# Tuning a minibinder against a DUF3304 protein

The starting design was a 94-residue minibinder that laid its strands and loops across those of its target, a DUF3304 domain-containing protein from Betaproteobacteria. Nothing here was measured: every structure and outcome is a computational prediction.

Target sequence: MTKGQPSCFNWQWLRGGRAGLQGLVLALLVTACQAQEPKMVGGITGVAYNYSQEYVVFVKVNGKTVATGLDEVKVGGVKGGGGMCCIELPLGAKTAEVTLVFPKGKESKVVAPIEKWWPDLAESAIVHILPGHKVVMEVRSIDLVPRSDLLDARIKELGLKRETKIKGIYNTGPNARADGVE

Starting binder: NDKFKREKFNVDGKEYEITVAVFDNEIGISVGGYIFIFNLKTGKFETNIKSKKGKKLKKEVKKELEKEAKKEKVDIDELKDELIKVFKKIIKKQ

Predicted complex (target, then binder):
């Protein structure tokens, strides 16, 4: 953890002016600036699934490697799994930076949306790698598995034949909280 | 050396595939559902192995990665071949 200063702490206007009122204003500004670091949720297992026709060598979330060696999928199927602990995410983060590394060292950095999630259900972060270097993330409390709705969308978009034998368990849609809390 | 190698191999009639890659000072390995990440600058070793059964594999892979990190240049082909030998030896003993 860096003991970083808020960006506004380096303002040089503190060196001049009216000591009385400016002292009060400065105290308020310093307090506000110092309180802006996001709370982090840690201990999250990162898992990646490849729905694309490109082999993915490394997957990184906010610079942290969570997967390597994701086979390409030439028919309507998905490859991946084998999660890595642990990543951290800012509380309530709506995006994360995902780096995809391909053969020959090519990389793609994507600001991936994180579907709605809750801190008390944050055991796993699943990275879904879709055609065209598109990435969607989700954070869940159970089931480190791929998404059948994303697979069906990929099959439709690319006009693919569904793999004759798609093994495993799939979530049918994005995570939803049964108690209705948002 | 290339920065990425991928090879299929068999153990007792079951096919596996190993991937060994180097990117941003990390060595990444994937085989049999296991993932290993080693940082060449810090020596940090990470894996998705949590079970006691996988403890021996974890130790032997870490040992090979530490040996490789002491070299001036990572030899991905040699590392891949040594890791295949390690994996075969451990899987056959299960």
């Amino acid at each position: 953890m860096t003991k970083g200063q808020p960006s506004c702490f380096n303002w040089q206007w503190l060196r001049g002016g009216r000591a009385g009122l400016q002292g009060l204003v400065l105290a308020l500004l310093v307090t506000a600036c110092q309180a802006q670091e996001p709370k982090m949720v840690g201990g999250i297992t990162g898992v990646a699934y490849n729905y694309s026709q490109e082999y993915v060598v490394f997957v990184k979330v906010n610079g942290k490697t969570v997967a390597t060696g994701l086979d390409e999928v030439k028919v309507g199927g998905v490859k991946g799994g084998g999660g890595m602990c642990c990543i951290e995410l800012p509380l309530g983060a709506k995006t994360a930076e995902v780096t995809l590394v391909f053969p020959k060292g090519k990389e793609s950095k994507v600001v991936a949306p994180i579907e709605k999630w809750w801190p008390d259900l944050a055991e796993s972060a699943i990275v879904h790698i879709l055609p065209g270097h598109k990435v969607v993330m989700e954070v869940r409390s159970i089931d480190l598995v791929p998404r059948s709705d994303l697979l069906d969308a990929r099959i439709k978009e690319l006009g693919l034949k569904r793999e004759t034998k798609i093994k495993g368990i799939y979530n049918t849609g994005p995570n939803a909280r049964a108690d209705g809390v948002e | 050396n290339d920065k990425f190698k991928r090879e299929k191999f068999n153990v007792d009639g079951k096919e596996y595939e190993i991937t060994v890659a180097v990117f941003d000072n990390e060595i990444g390995i994937s085989v049999g559902g296991y993932i290993f990440i080693f940082n060449l600058k810090t020596g940090k070793f990470e894996t998705n192995i949590k079970s006691k059964k996988g403890k021996k594999l974890k130790k032997e892979v870490k040992k090979e990665l530490e040996k490789e990190a002491k070299k001036e240049k990572v030899d991905i082909d040699e590392l891949k071949d040594e890791l295949i030998k390690v994996f075969k030896k451990i899987i056959k003993k299960q």

The binder's F4 rested against target Y55, V57 and P103, while its R6 formed salt bridges with target D71 and E72. Binder A21 and F23 covered target F58, and binder I35 and N48 met target M84. The binder's acidic D24 and E26 paired with target K60, and its E46 with target K64.

Each round mutated the best binder so far, called the parent sequence, and was judged against it.

## Round 1: R6Y and F23V

R6Y with F23V was predicted to be strongly deleterious. Tyrosine kept neither the arginine's salt bridges to target D71 and E72 nor its contact with target Y55. The smaller valine still touched target F58 but lost V101. Both charge pairing and nonpolar coverage shrank, and either could have mattered.

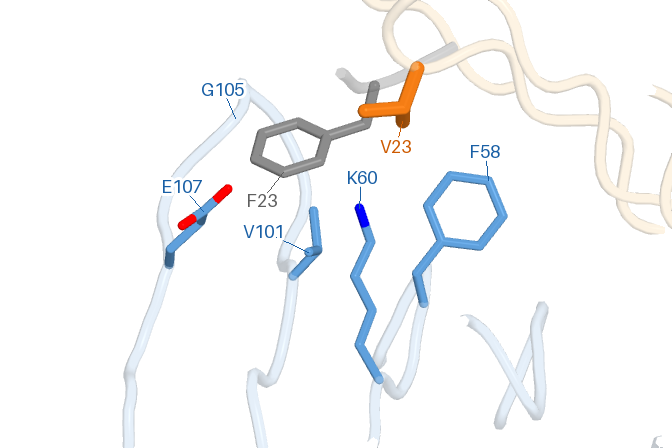
F23V near target F58, K60 and V101, with the old side chain gray, the new one orange and target residues blue. Each close-up shows one of several predicted models, with close polar atoms joined by dashes; the text follows the consensus of the predictions, so the two can differ.

## Round 2: K3N and F23D

K3N and F23D together were predicted to improve binding. Where lysine had lacked a steady partner, binder N3 nestled against target V57, P103 and K104 and hydrogen-bonded to the backbone of F102 and K104, a natural job for a small amide.

Binder D23 gave up target V101 but stayed against F58 and took over the K60 salt bridge from binder D24, despite lying near the target's acidic E107. Either mutation could explain the gain, and both entered the parent sequence.

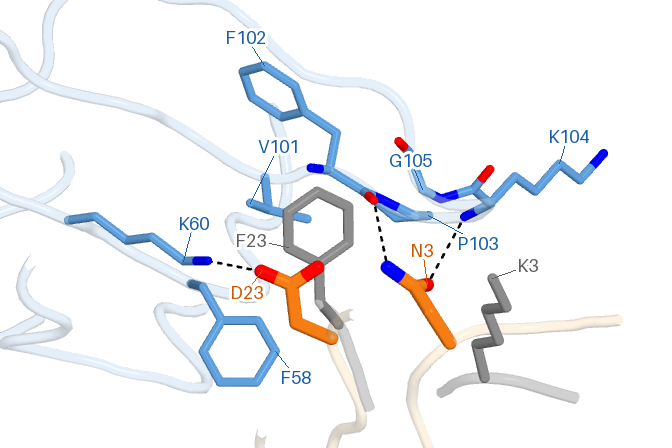
F23D and K3N beside target F58, K60, F102, P103 and K104.

## Round 3: N3K, D23R and T47S

The combination of N3K, D23R and T47S underperformed badly in silico. Restoring lysine erased the backbone hydrogen bonds to target F102 and K104. Binder R23 reached target V101, G105 and E107, leaving target K60 to binder D24 again, while position 47 still only grazed target M84. The arginine's new contacts apparently could not offset the losses.

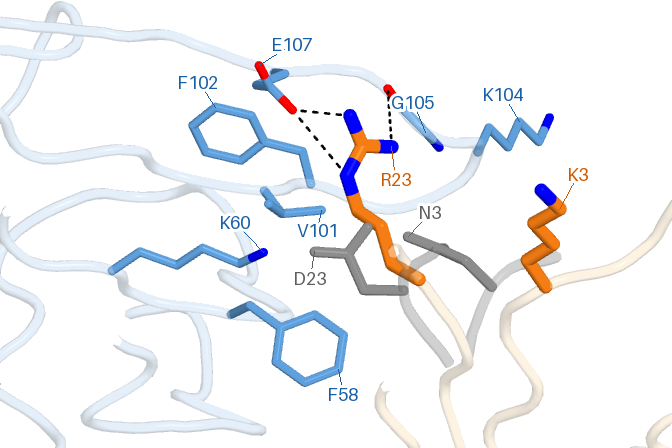
D23R and N3K with target F58, K60, K104 and E107.

## Round 4: D2Q, E26D and K44R

With D2Q, E26D and K44R, the modelled interface deteriorated. Binder D26 kept the hydrogen bond to target T65 and added F58 contact and a K60 salt bridge. Binder R44 remained beside the similarly charged target K64. The losses looked small: position 2 no longer brushed target K104, and binder N3 left target V57. These contacts do not readily explain the decline.

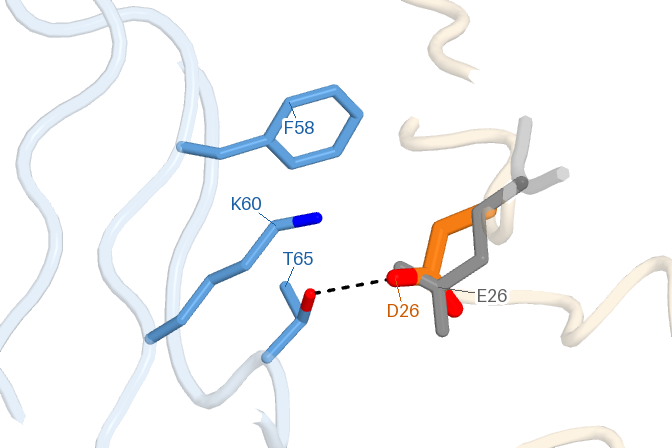
E26D among target F58, K60 and T65.

## Round 5: N3K and F4W

N3K plus F4W was predicted to impair binding severely. Tryptophan met the same target residues as phenylalanine (Y55, V57 and P103), whereas lysine again lost everything asparagine had held. That points toward position 3, although the bulkier ring may have contributed.

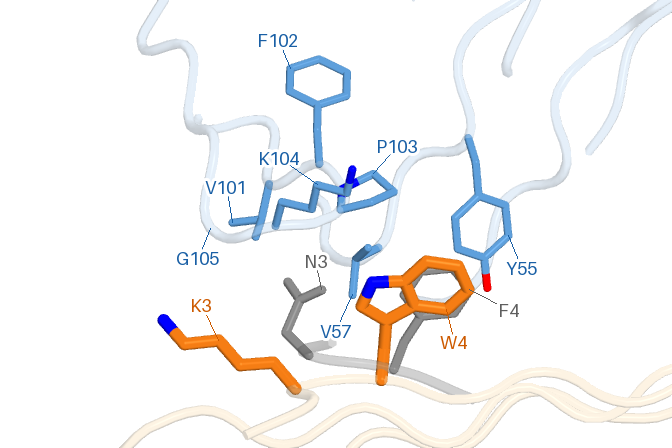
F4W and N3K near target Y55, V57, P103 and K104.

## Round 6: E17R, T19V and K44E

The variant carrying E17R, T19V and K44E was inferior by the score. Binder R17 turned a like-charge pairing with target D71 into a salt bridge, and binder E44 found no lasting partner. Valine, lacking threonine's hydroxyl, kept contact with target G69 but lost the hydrogen bond to Y55. That loss may have outweighed the tidier charges.

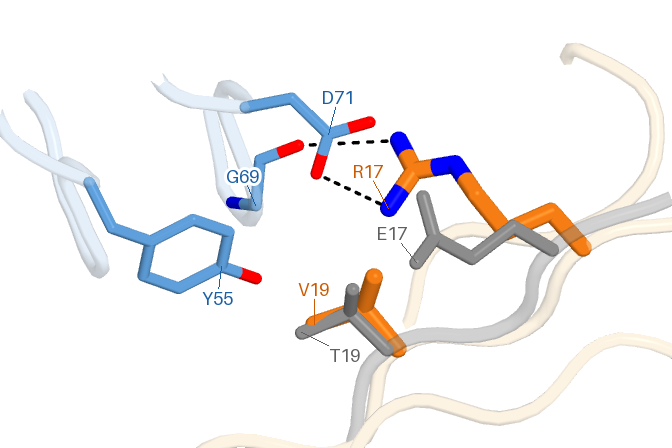
T19V and E17R beside target Y55, G69 and D71.

## Round 7: D23S and E26R

D23S with E26R was far inferior by the score. In the parent sequence, D23 had paired with target K60 and E26 had hydrogen-bonded to target T65. The variant could not be placed reliably, so its contacts are unknown. Removing acids and adding positive charge near a target lysine is a plausible cause.

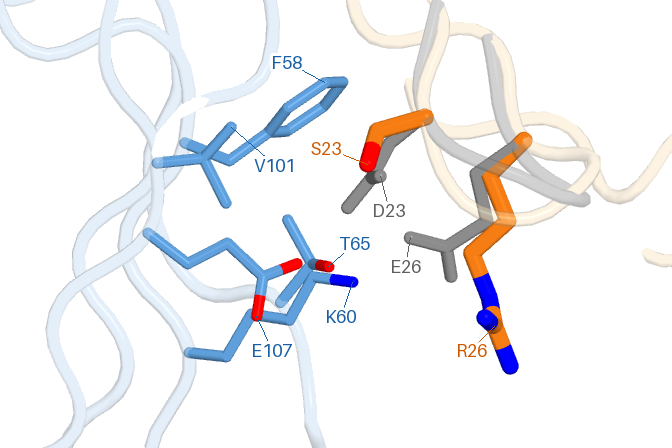
D23S and E26R, overlaid on the parent's pose, near target F58, K60 and T65.

## Round 8: E17Q, E26K and G28R

Together, E17Q, E26K and G28R were predicted to be highly deleterious. Again, no trustworthy arrangement of the complex emerged. Lysine reversed the charge of the binder residue bonded to target T65, and arginine replaced a glycine that had skimmed target F58 and T68. Repulsion from target K60 and crowding are both possible.

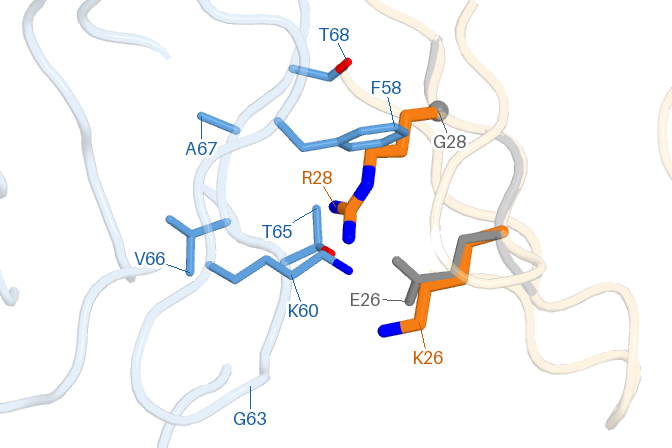
G28R and E26K, superimposed on the parent's pose, with target F58, K60, T65 and T68.

## Round 9: F4Y, E17Q and N25E

F4Y, E17Q and N25E outperformed the parent sequence in silico. Tyrosine preserved the ring's contacts with target Y55, V57 and P103, and position 25 still had no regular partner. Neutral glutamine hydrogen-bonded to target D71, where glutamate had set one negative charge beside another. That relief is an appealing explanation, though it was not tested alone. All three mutations were carried forward.

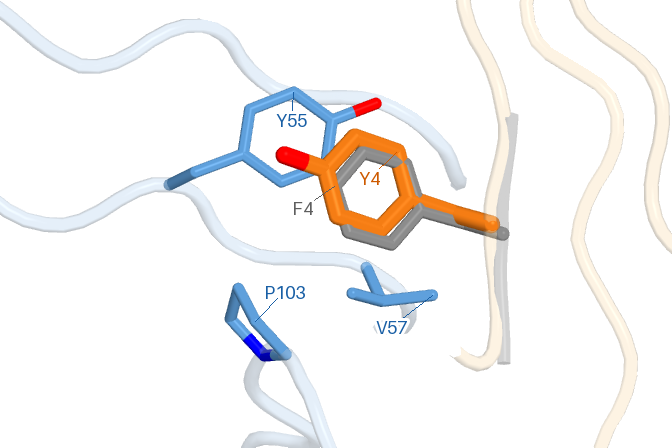
F4Y against target Y55, V57 and P103.

## Round 10: G28I and T47V

The modelled interface deteriorated sharply with G28I and T47V. Isoleucine pressed against target F58, T65 and T68, while position 47 stayed marginal. Meanwhile binder S30 lost target T68, and binder N3 stopped leaning on target K104. The added bulk may have wedged into a space that suited glycine.

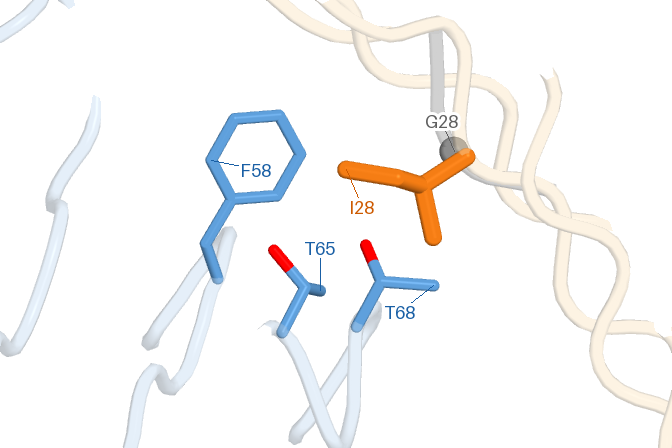
G28I facing target F58, T65 and T68.

## Round 11: Y4R and Q17D

Y4R and Q17D were predicted to impair binding greatly. Arginine retained target Y55 and V57 but lost P103, and the shorter, acidic aspartate dropped the hydrogen bond to target D71. Binder D2 also lost a backbone hydrogen bond to target K104, and binder R6 its salt bridge to target E72, suggesting that the disturbance spread.

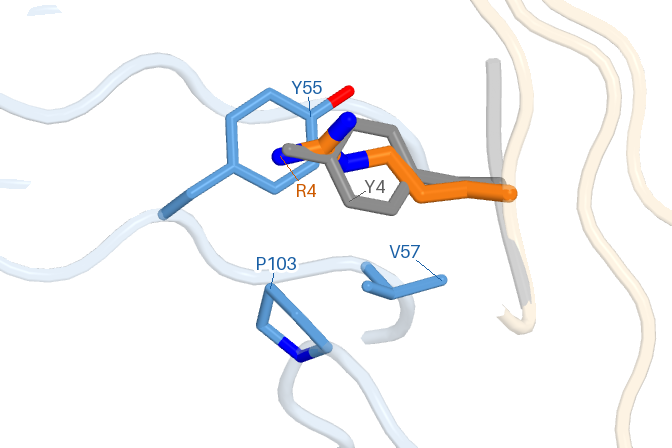
Y4R with target Y55, V57 and P103.

## Round 12: D2S, E26A and S30E

The D2S, E26A and S30E variant underperformed by a wide margin in silico. Serine let go of target K104, and alanine could not hydrogen-bond to target T65. Binder E30 stayed against target T68. A new salt bridge from binder E25 to target K60 apparently did not make up for the missing hydrogen bonds.

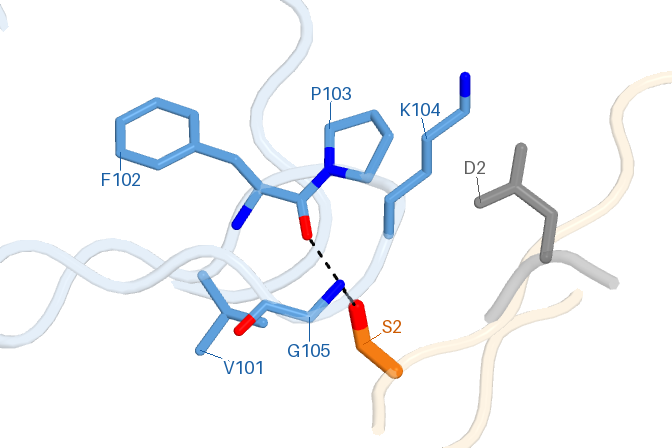
D2S near target P103, K104 and G105, with the old binder laid onto the new pose.

## Round 13: N3S, Y4F and E72S

N3S, Y4F and E72S were collectively predicted to be deleterious. Phenylalanine kept tyrosine's partners, and the binder's position 72 had no steady target contact either way. Serine reproduced none of asparagine's interactions around target F102 and K104, perhaps because it was too short to reach.

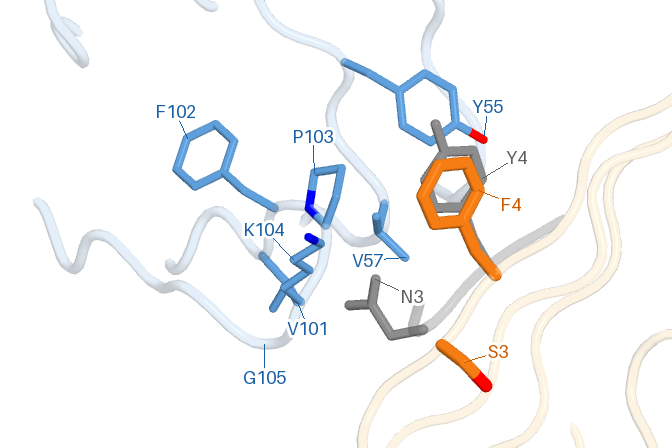
Y4F and N3S beside target Y55, V57, F102 and K104.

## Round 14: Y4W and D23L

Y4W paired with D23L was markedly inferior by the score. Leucine gained nonpolar contact with target V101 at the expense of the K60 salt bridge. Tryptophan kept tyrosine's partners, but binder D2 and N3 lost their hydrogen bonds to target K104 and F102, respectively. The larger ring may have displaced its neighbours.

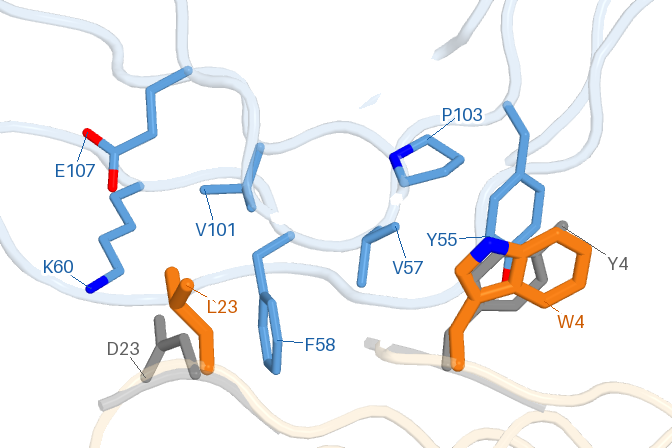
Y4W and D23L with target Y55, F58, K60, V101 and P103.

## Round 15: Y4T and T19M

Y4T with T19M was predicted to impair binding. Threonine at position 4 touched target V57 and P103 but missed Y55. Methionine added contact with target T68 but gave up the hydrogen bond to Y55. Both mutations thus took something from the same target tyrosine, a likely reason for the decline.

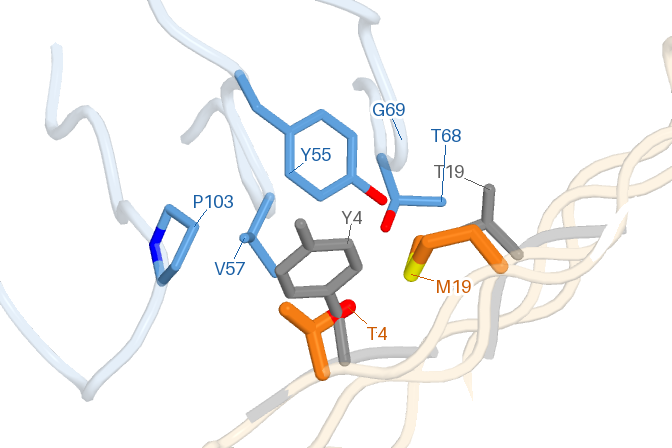
Y4T and T19M near target Y55, V57, T68 and G69.

## Round 16: I37Y, K44W and T47S

With I37Y, K44W and T47S, the modelled interface deteriorated substantially. Binder Y37 extended beyond target T65 to A67, T68 and M84, adding backbone hydrogen bonds. Binder W44 had no stable contact, and S47 remained peripheral. However, binder D2 and T19 lost their hydrogen bonds, and binder S30 left target T68. The local gain may have unsettled the wider fit.

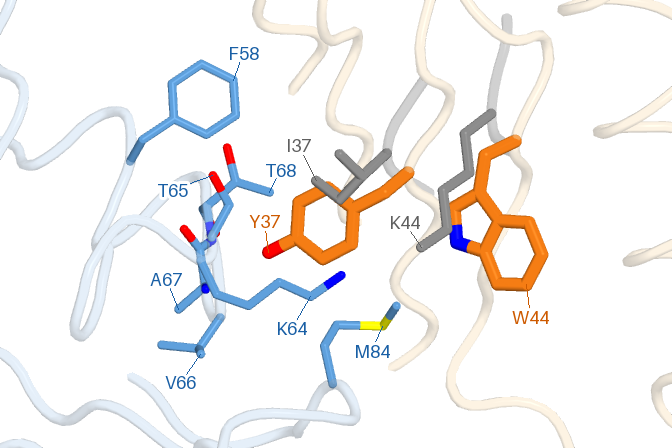
I37Y and K44W beside target K64, T65, A67, T68 and M84.

## What this target wants from a binder

The best design came from round 9. Carrying K3N, F4Y, E17Q, F23D and N25E, it was far superior to the start by the score, with a confidently predicted interface.

Final binder: NDNYKREKFNVDGKEYQITVAVDDEEIGISVGGYIFIFNLKTGKFETNIKSKKGKKLKKEVKKELEKEAKKEKVDIDELKDELIKVFKKIIKKQ

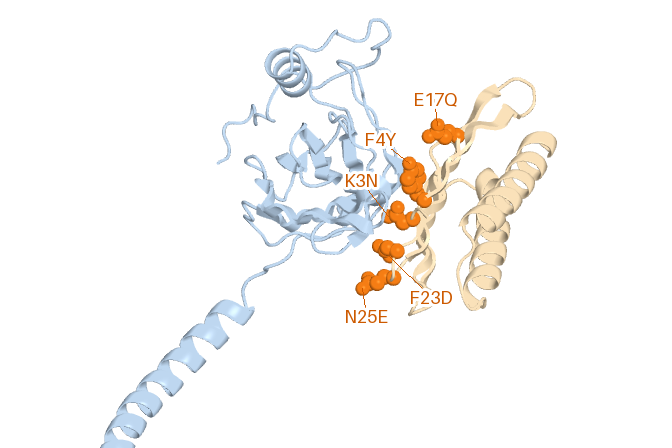
The final complex, with the target pale blue, the binder pale orange and side chains that differ from the start as orange spheres.

Mutations always came in groups, so individual preferences are inferences. The predictions favor asparagine at binder position 3, bonding to the backbone of target F102 and K104, supported by aspartate at 2. Beside it, they favor tyrosine or phenylalanine at 4 over target Y55, V57 and P103.

They also favor matched polar partners: arginine at 6 for target D71 and E72, glutamine at 17 for target D71, threonine at 19 for target Y55, aspartate at 23 for target K60, and glutamate at 26 for target T65.

They argue against positive charge at binder positions 23 and 26, tryptophan at 4, and extra bulk at 28 or 37. New contacts often failed to help when established ones were lost elsewhere.